# A nanobody interface with a Corynebacterium methyltransferase-domain protein

The target is a methylated-DNA-[protein]-cysteine S-methyltransferase DNA binding domain-containing protein from Corynebacterium, and the binder is a 123-residue nanobody.

Target sequence: MSESPLVKRVLAVVAVIPPGNVTSYGEVAKVAGCGARNVGTVLKRHGAGTAWWRVVRADGTSHDPVRAADYWDREAIAHAGGRVKMHEHGIDTRELQELME

Starting nanobody: DVQLVESGGGLVQPGGSLRLSCAASGFTISSVFTGWFRQAPGKEREFIGGIIGIRGFTYYAVSVKGRFTISRDNSKNTLYLQMNSLRPEDTAVYYCAAELYGGDEDGAPVLYWGQGTLVTVSS

A model of the two together, with the target as the first chain:
Amino acid sequence: MSESPLVKRVLAVVAVIPPGNVTSYGEVAKVAGCGARNVGTVLKRHGAGTAWWRVVRADGTSHDPVRAADYWDREAIAHAGGRVKMHEHGIDTRELQELME
Amino acid sequence: DVQLVESGGGLVQPGGSLRLSCAASGFTISSVFTGWFRQAPGKEREFIGGIIGIRGFTYYAVSVKGRFTISRDNSKNTLYLQMNSLRPEDTAVYYCAAELYGGDEDGAPVLYWGQGTLVTVSS
């Protein structure tokens, strides 16, 4: 299902992450009303053309760290060793919910 | 051509105020993310805040929340940063940025930058 309600909800949450910031799969999942694995699957299948690099694992790592690093650099997202500095750039579920409103 | 031109930087005393402008051309600011970053000497560029989409929702970094206000004038296609209660640690080059589609071969959004304007907060 290419346009399921779940896909639309996940992509809508990703779309509100401001440039220069990141969040985790778990935080997106909480806002979208699904599991973190669902978020990962949605981004794998439908993430092209989106700001997928703004969604990372809780430890700041990406599923595609080489490509993500190029995008992180473009937006001044600090990272080292394939890992975003989550203290500086991470936003949580509450912040995401405010951005959705 | 996409262009962002910052202005309004200068020297200001601690506790003072300054208003920066960012004139945009080549796109309409009302429907995209636009925002402000800064870079102090020897440091990485830091997100300050932005204004998002048609609704104009604003979001601020913790370090400036309550002191800085972002606004825009869609009729002038211009983004503003009002800085109050300035501190020496606010000394930096301030950059305007806009997120646009169409510049990436995979269709992802691309963040475009202005040239920057220097703000110095000093006694």
């Amino acid at each position: 299902m290419s346009e399921s309600p779940l896909v639309k909800r996940v992509l809508a949450v990703v779309a509100v992450i401001p440039p220069g910031n990141v969040t985790s799969y778990g935080e997106v999942a909480k806002v979208a009303g699904c599991g973190a694995r669902n978020v990962g699957t949605v981004l794998k299948r439908h993430g092209a053309g989106t700001a997928w690099w703004r969604v990372v694992r809780a430890d700041g790592t990406s599923h595609d760290p080489v490509r993500a690093a190029d995008y992180w650099d473009r937006e001044a997202i600090a990272h080292a060793g394939g890992r975003v500095k989550m203290h500086e750039h991470g936003i949580d579920t509450r912040e995401l919910q405010e951005l959705m409103e | 051509d996409v262009q962002l031109v910052e202005s309004g930087g200068g020297l200001v005393q601690p506790g003072g105020s300054l208003r920066l402008s960012c004139a945009a051309s080549g796109f309409t600011i009302s429907s995209v993310f636009t925002g402000w970053f800064r870079q102090a000497p020897g440091k990485e560029r830091e997100f300050i805040g932005g204004i998002i989409g048609i609704r104009g929702f604003t979001y601020y970094a913790v370090s400036v929340k309550g002191r800085f206000t972002i606004s825009r004038d869609n009729s002038k296609n211009t983004l503003y940063l009002q800085m109050n209660s300035l501190r020496p640690e606010d000394t930096a080059v301030y950059y305007c940025a806009a997120e646009l589609y169409g510049g990436d071969e995979d269709g992802a959004p691309v963040l475009y930058w202005g040239q920057g304007t220097l703000v110095t907060v000093s006694s």

Every structure and binding outcome here is a computed prediction, not a measurement. Numbering is sequential along each chain, with no antibody scheme.

The site combines the target's P18–N21 loop, its A48–R54 stretch, the region around Y71–A76, and its C-terminal end. Binder F33, F37 and F47 gather around the first of these. In CDR2, binder F57 and Y59 rest against target L99. In CDR3, binder A108 and P109 meet target W53, while binder D104 and D106 form salt bridges with target R74 and R67, respectively.

Each mutant is built on and compared with the template, meaning the best design so far.

## CDR3 and the target's proline loop

G107L has a predicted effect that is unfavorable for binding. Binder G107 only grazes target G49, and leucine does little more, brushing A48 and G49. Although binder F37 gains packing on target P19, binder D104 and D106 lose their salt bridges, and D104 its hydrogen bond to target Y71. Glycine may allow a loop shape that positions those aspartates, and it stays.

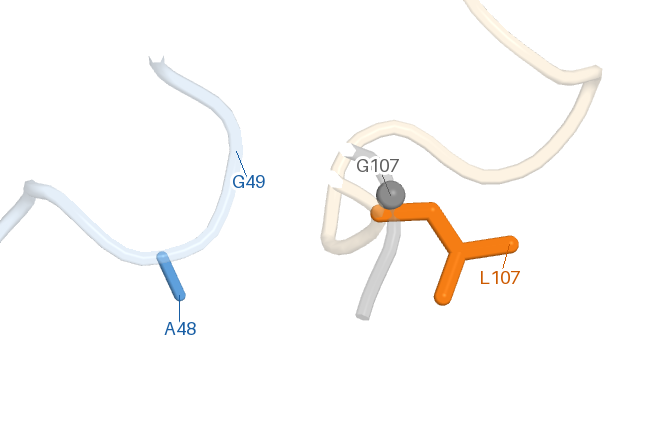
G107L is shown beside target A48 and G49, with the old residue gray, the new one orange and the target's residues blue. Dashes in these pictures mark polar contacts in a single prediction; the description keeps to bonds found in a majority of the models.

Carrying Y101K+L111T, the nanobody is predicted to bind far more weakly than the template. Lysine gives up binder Y101's faint contact with target G49. Binder L111 packs against target P19 and E75, which the shorter, more polar threonine hardly reaches. That lost packing is a plausible cause, though the mutations are not tested separately.

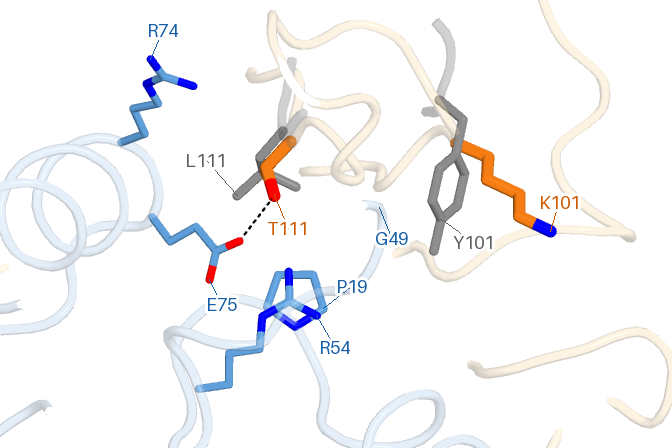
Y101K+L111T is shown with target P19, G49, R54, R74 and E75.

F33L+D104G is, in the model, a large regression from the template. Leucine keeps binder F33's contact with target P19, but glycine cannot make binder D104's hydrogen bond to target Y71 or its salt bridge to R74. Binder W113 also lets go of target R74 and E75. New packing by binder I52 on target V16 and binder Y59 on target I91 apparently cannot compensate.

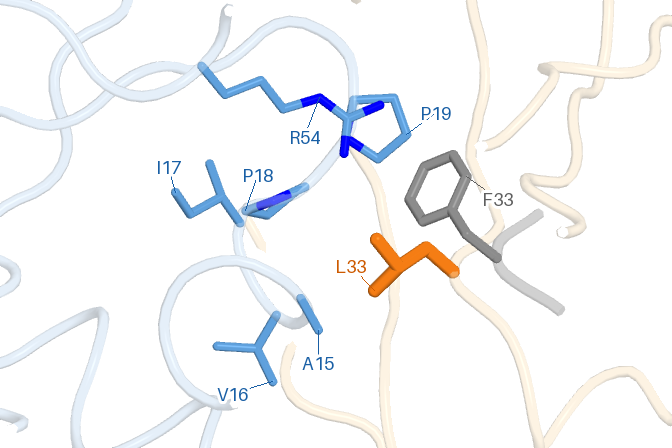
F33L is shown with target A15 through P19 and R54.

Predicted binding after G107H is sharply reduced. Histidine, like glycine, only skims target G49, and binder D104 and D106 lose the same polar contacts as with G107L. Two different side chains causing the same losses suggest that the loop needs glycine's flexibility or small size.

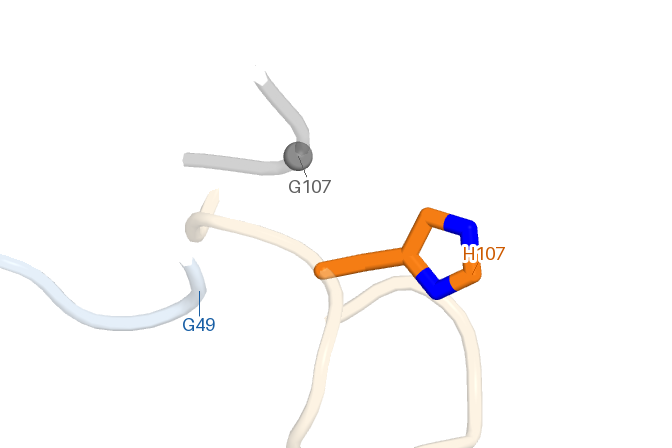
G107H is shown beside target G49.

F33D+I52R makes the modelled nanobody bind worse. Aspartate loses the packing of binder F33 on target P19, as might be expected when a small charged group replaces a ring against proline. In CDR2, arginine turns binder I52's glancing contact with target V16 into packing, but binder Y59 loses its hydrogen bond to target E95. The starting design remains the template.

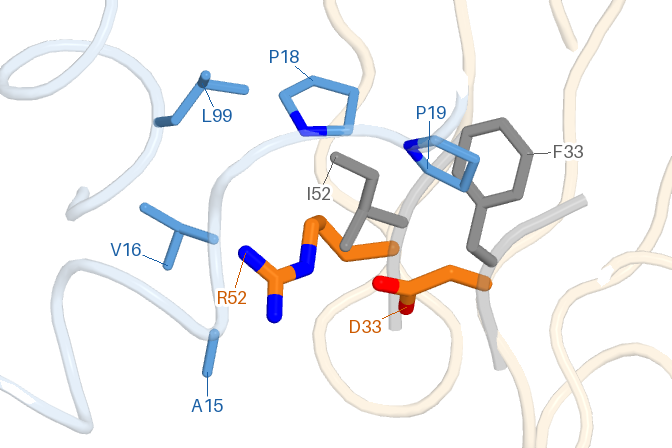
F33D+I52R is shown with target A15, V16, P18, P19 and L99.

Should the binder carry Y101S+G107Y+L111H, its affinity is expected to fall steeply. In the template, binder Y101 and G107 lightly touch target G49, and binder L111 lies against target P19 and E75. The mutant cannot be placed reliably, so its contacts offer no explanation, though the result fits the earlier trouble at positions 107 and 111.

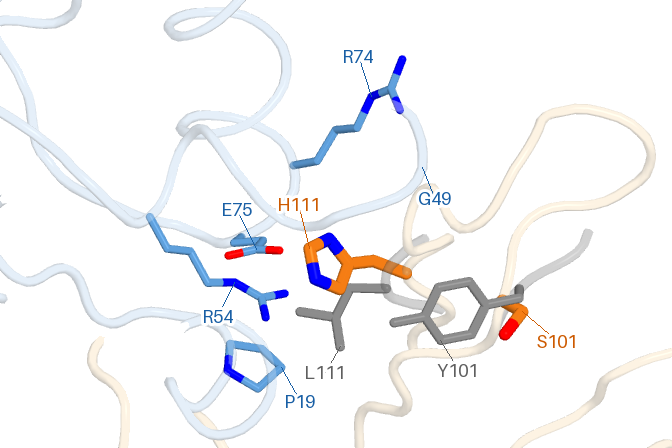
Y101S and L111H are overlaid on the template's pose, with target P19, G49, R54, R74 and E75.

## CDR2 and the target's C-terminal end

For R55N, the computed effect is favorable for binding. Binder R55 makes only marginal contact with target E101, whereas asparagine hydrogen-bonds to the backbone of target L99. Binder I52 also settles against target P18 and L99. A short amide seems to suit this spot better than a long cation, even with a glutamate nearby. R55N enters the template.

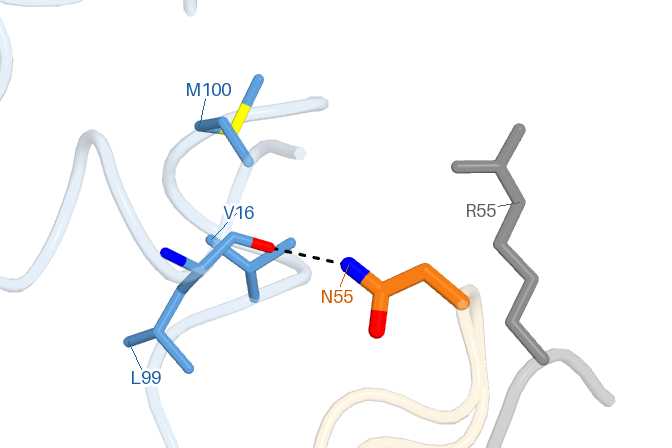
R55N is shown with target V16, L99 and M100, the earlier binder overlaid on the mutant's pose.

With I54V+F57L+P109I, the nanobody is predicted to be a much weaker binder than the template. All three original residues provide packing: binder I54 on target A15 and V16, binder F57 on target E98, L99 and E101, and binder P109 on target T50, A51 and W53. No dependable complex emerges, so the loss cannot be assigned. Keeping these positions hydrophobic is evidently not enough.

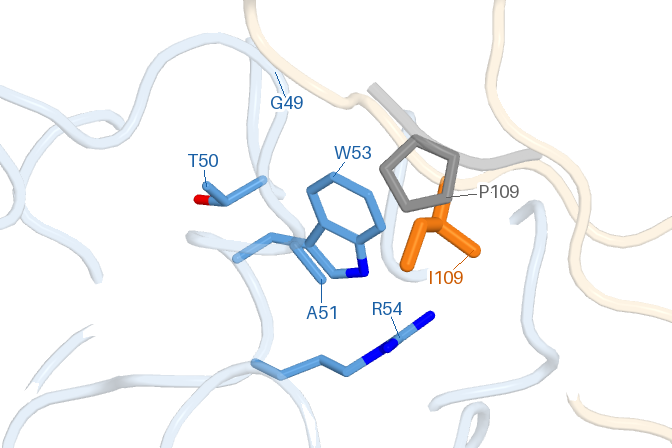
P109I is overlaid on the template's pose, with target G49, T50, A51, W53 and R54.

S31T+F57K+G103L is a predicted improvement on the template. Binder positions 31 and 103 have no lasting target contact before or after. Lysine at 57 gives up phenylalanine's packing on target E98, keeps L99 and E101, and adds a hydrogen bond to the E101 backbone. Binder F33, F37 and I52 gain packing on target P18, A76 and V16, respectively. Binder E44 no longer sits near the like-charged target E88, while binder D104 loses packing on target Y71. Lysine plausibly suits the target's acidic tail, but its contribution is not isolated. All three mutations are carried forward.

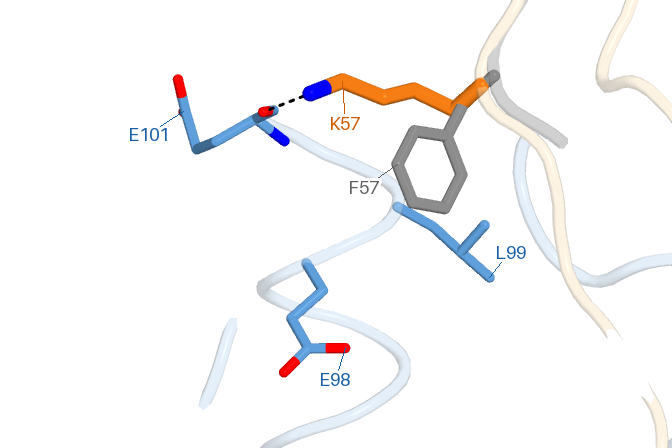
F57K is shown with target E98, L99 and E101.

After Y59N+E99N+V110Y, computed binding is greatly reduced. In the template, binder Y59 packs against target P18, I91, E95 and L99 and hydrogen-bonds to E95. Binder E99 rests on target P19 and pairs with R54, despite the nearby negative charge of target E75. Binder V110 just reaches target R74. The mutant's placement is uncertain, but asparagines seem unlikely to replace a broad aromatic surface and a salt bridge.

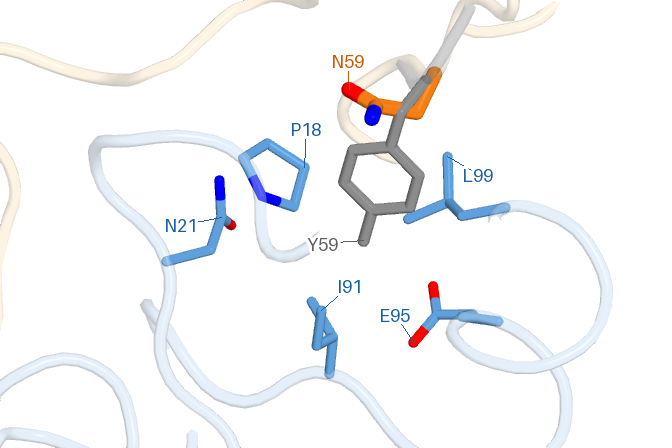
Y59N is overlaid on the template's pose, with target P18, N21, I91, E95 and L99.

## Around target P19, W53 and L99

F33W+A108P makes the nanobody bind better in the prediction. Tryptophan keeps binder position 33 against target P18 and P19, and proline keeps position 108 against target W53 and Y71. Binder I52 loses packing on target P18, and binder D104 and D106 lose their salt bridges, so the contacts alone do not explain the gain. A larger ring may cover the target prolines better, or proline may stiffen CDR3. Both mutations join the template. Note that the bridges are dispensable here, so their loss may not fully explain the G107 results.

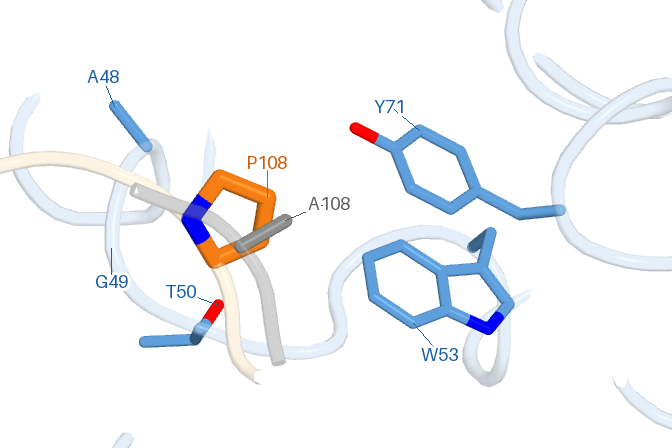
A108P is shown with target A48, G49, T50, W53 and Y71.

If the binder carries K57T+Y101R, its predicted affinity drops sharply. In this template, binder K57 packs against target L99 and E101 and forms a salt bridge with E101. Threonine retains only the L99 contact. Arginine at binder position 101 grazes target G49 just as tyrosine does. Losing lysine's reach and charge is the visible explanation, but both mutants with a cation at binder position 101 fare badly, so Y101R may contribute.

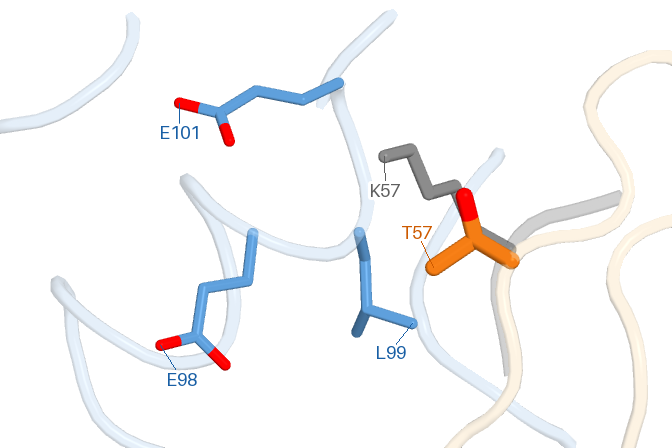
K57T is shown with target E98, L99 and E101.

W33Y+P108D is a large computed step back from the template. The binder shifts on the target: tyrosine does not hold tryptophan's contacts with target P18 and P19, and aspartate does not hold proline's with target W53 and Y71. Binder R45 also leaves target A76. Burying a carboxylate against aromatic rings is probably costly, although W33Y may share the blame.

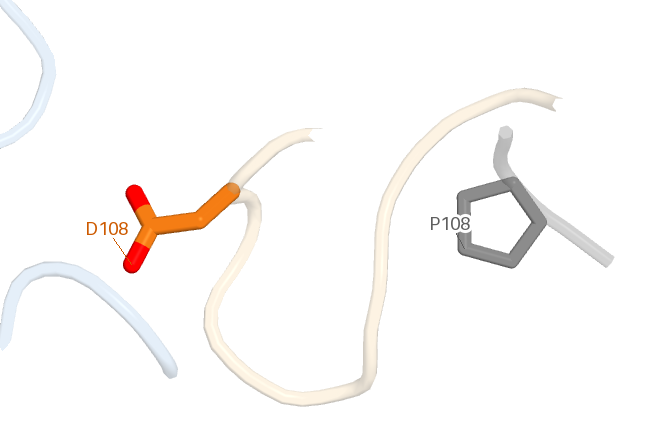
P108D is shown with the earlier binder overlaid on the mutant's pose and no target residue near enough to draw.

Modelled binding after W33P+I52F+L111V is much reduced. These mutations alter binder W33 on target P18 and P19, binder I52 on target V16 and L99, and binder L111 on target P19 and E75. There is no trustworthy new pose to inspect. Shrinking two side chains around target P19 while enlarging another nearby may spoil the fit, and proline could also distort the binder's backbone.

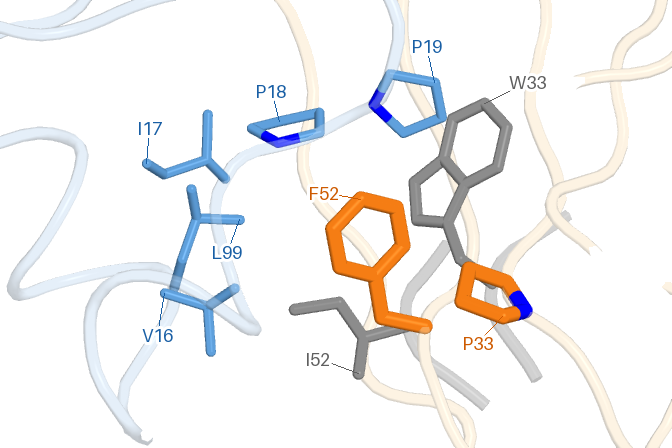
W33P and I52F are shown with target V16 through P19 and L99.

W33Y+P108E is predicted to make the nanobody bind far worse. It replaces the tryptophan on target P18 and P19 and the proline on target W53 and Y71, and no reliable binding arrangement results. A longer acid at binder position 108 therefore offers no rescue. Because both acidic mutants also contain W33Y, neither proves that the charge is responsible.

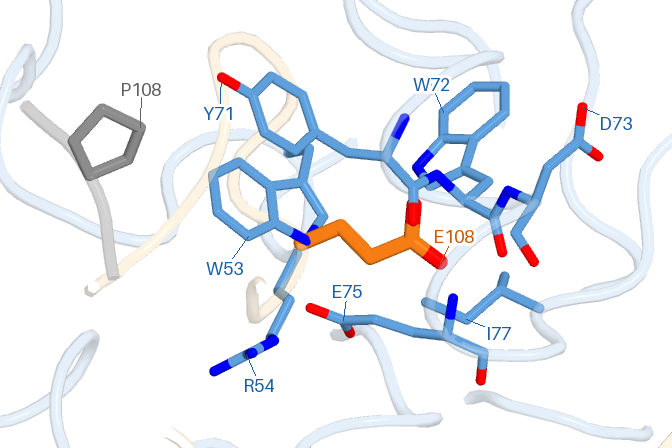
P108E is overlaid on the template's pose, with target residues including W53, R54, Y71 and E75.

Should the binder carry T58V, its affinity is expected to hold about steady. Threonine and the similarly sized valine both only brush target L99, suggesting that the hydroxyl matters little to the interface. The template keeps T58.

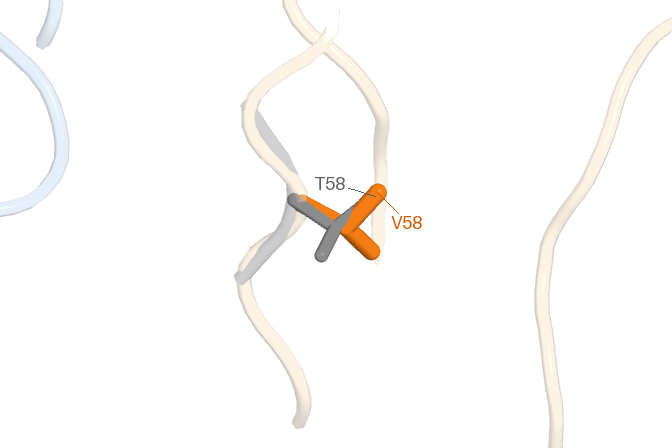
T58V is shown with no target residue near enough to draw.

## The interface as a whole

The best design carries S31T+F33W+R55N+F57K+G103L+A108P. It is predicted to bind far better than the starting nanobody, and its interface is modelled with confidence.

Final nanobody: DVQLVESGGGLVQPGGSLRLSCAASGFTISTVWTGWFRQAPGKEREFIGGIIGINGKTYYAVSVKGRFTISRDNSKNTLYLQMNSLRPEDTAVYYCAAELYGLDEDGPPVLYWGQGTLVTVSS

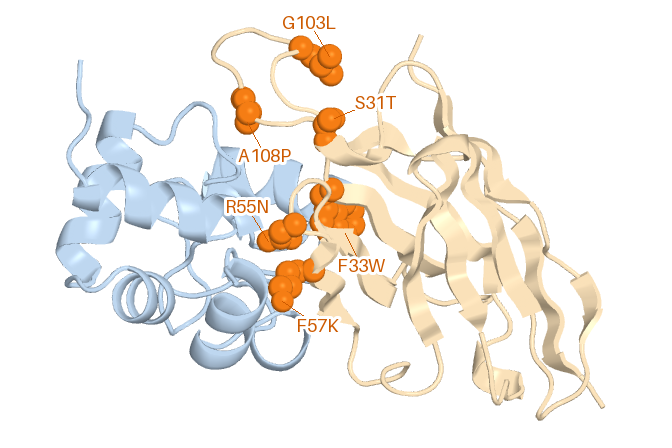
The final complex is shown with the target pale blue, the binder pale orange and the side chains that differ from the start as orange spheres.

The predictions favor an aromatic and aliphatic surround for the target's P18–N21 loop, supplied by binder W33, F37, F47, Y59 and L111, with binder E99 pairing with target R54 alongside. Against target W53 and its neighbors, they favor compact nonpolar residues, here binder P108 and P109. Binder I52 provides hydrophobic packing on target V16 and L99.

At the target's C-terminal end, they favor polar groups with suitable reach: binder N55 for the backbone of target L99, binder K57 for target E101, and binder Y59 for target E95. Of the retained mutations, only R55N shows its benefit in isolation.

The predictions argue against bulky replacements for binder G107. With less certainty, since these changes come in combinations, they also disfavor acids at binder positions 33 and 108, smaller or polar residues at 111, cations at 101, and giving up K57, Y59, E99 or P109.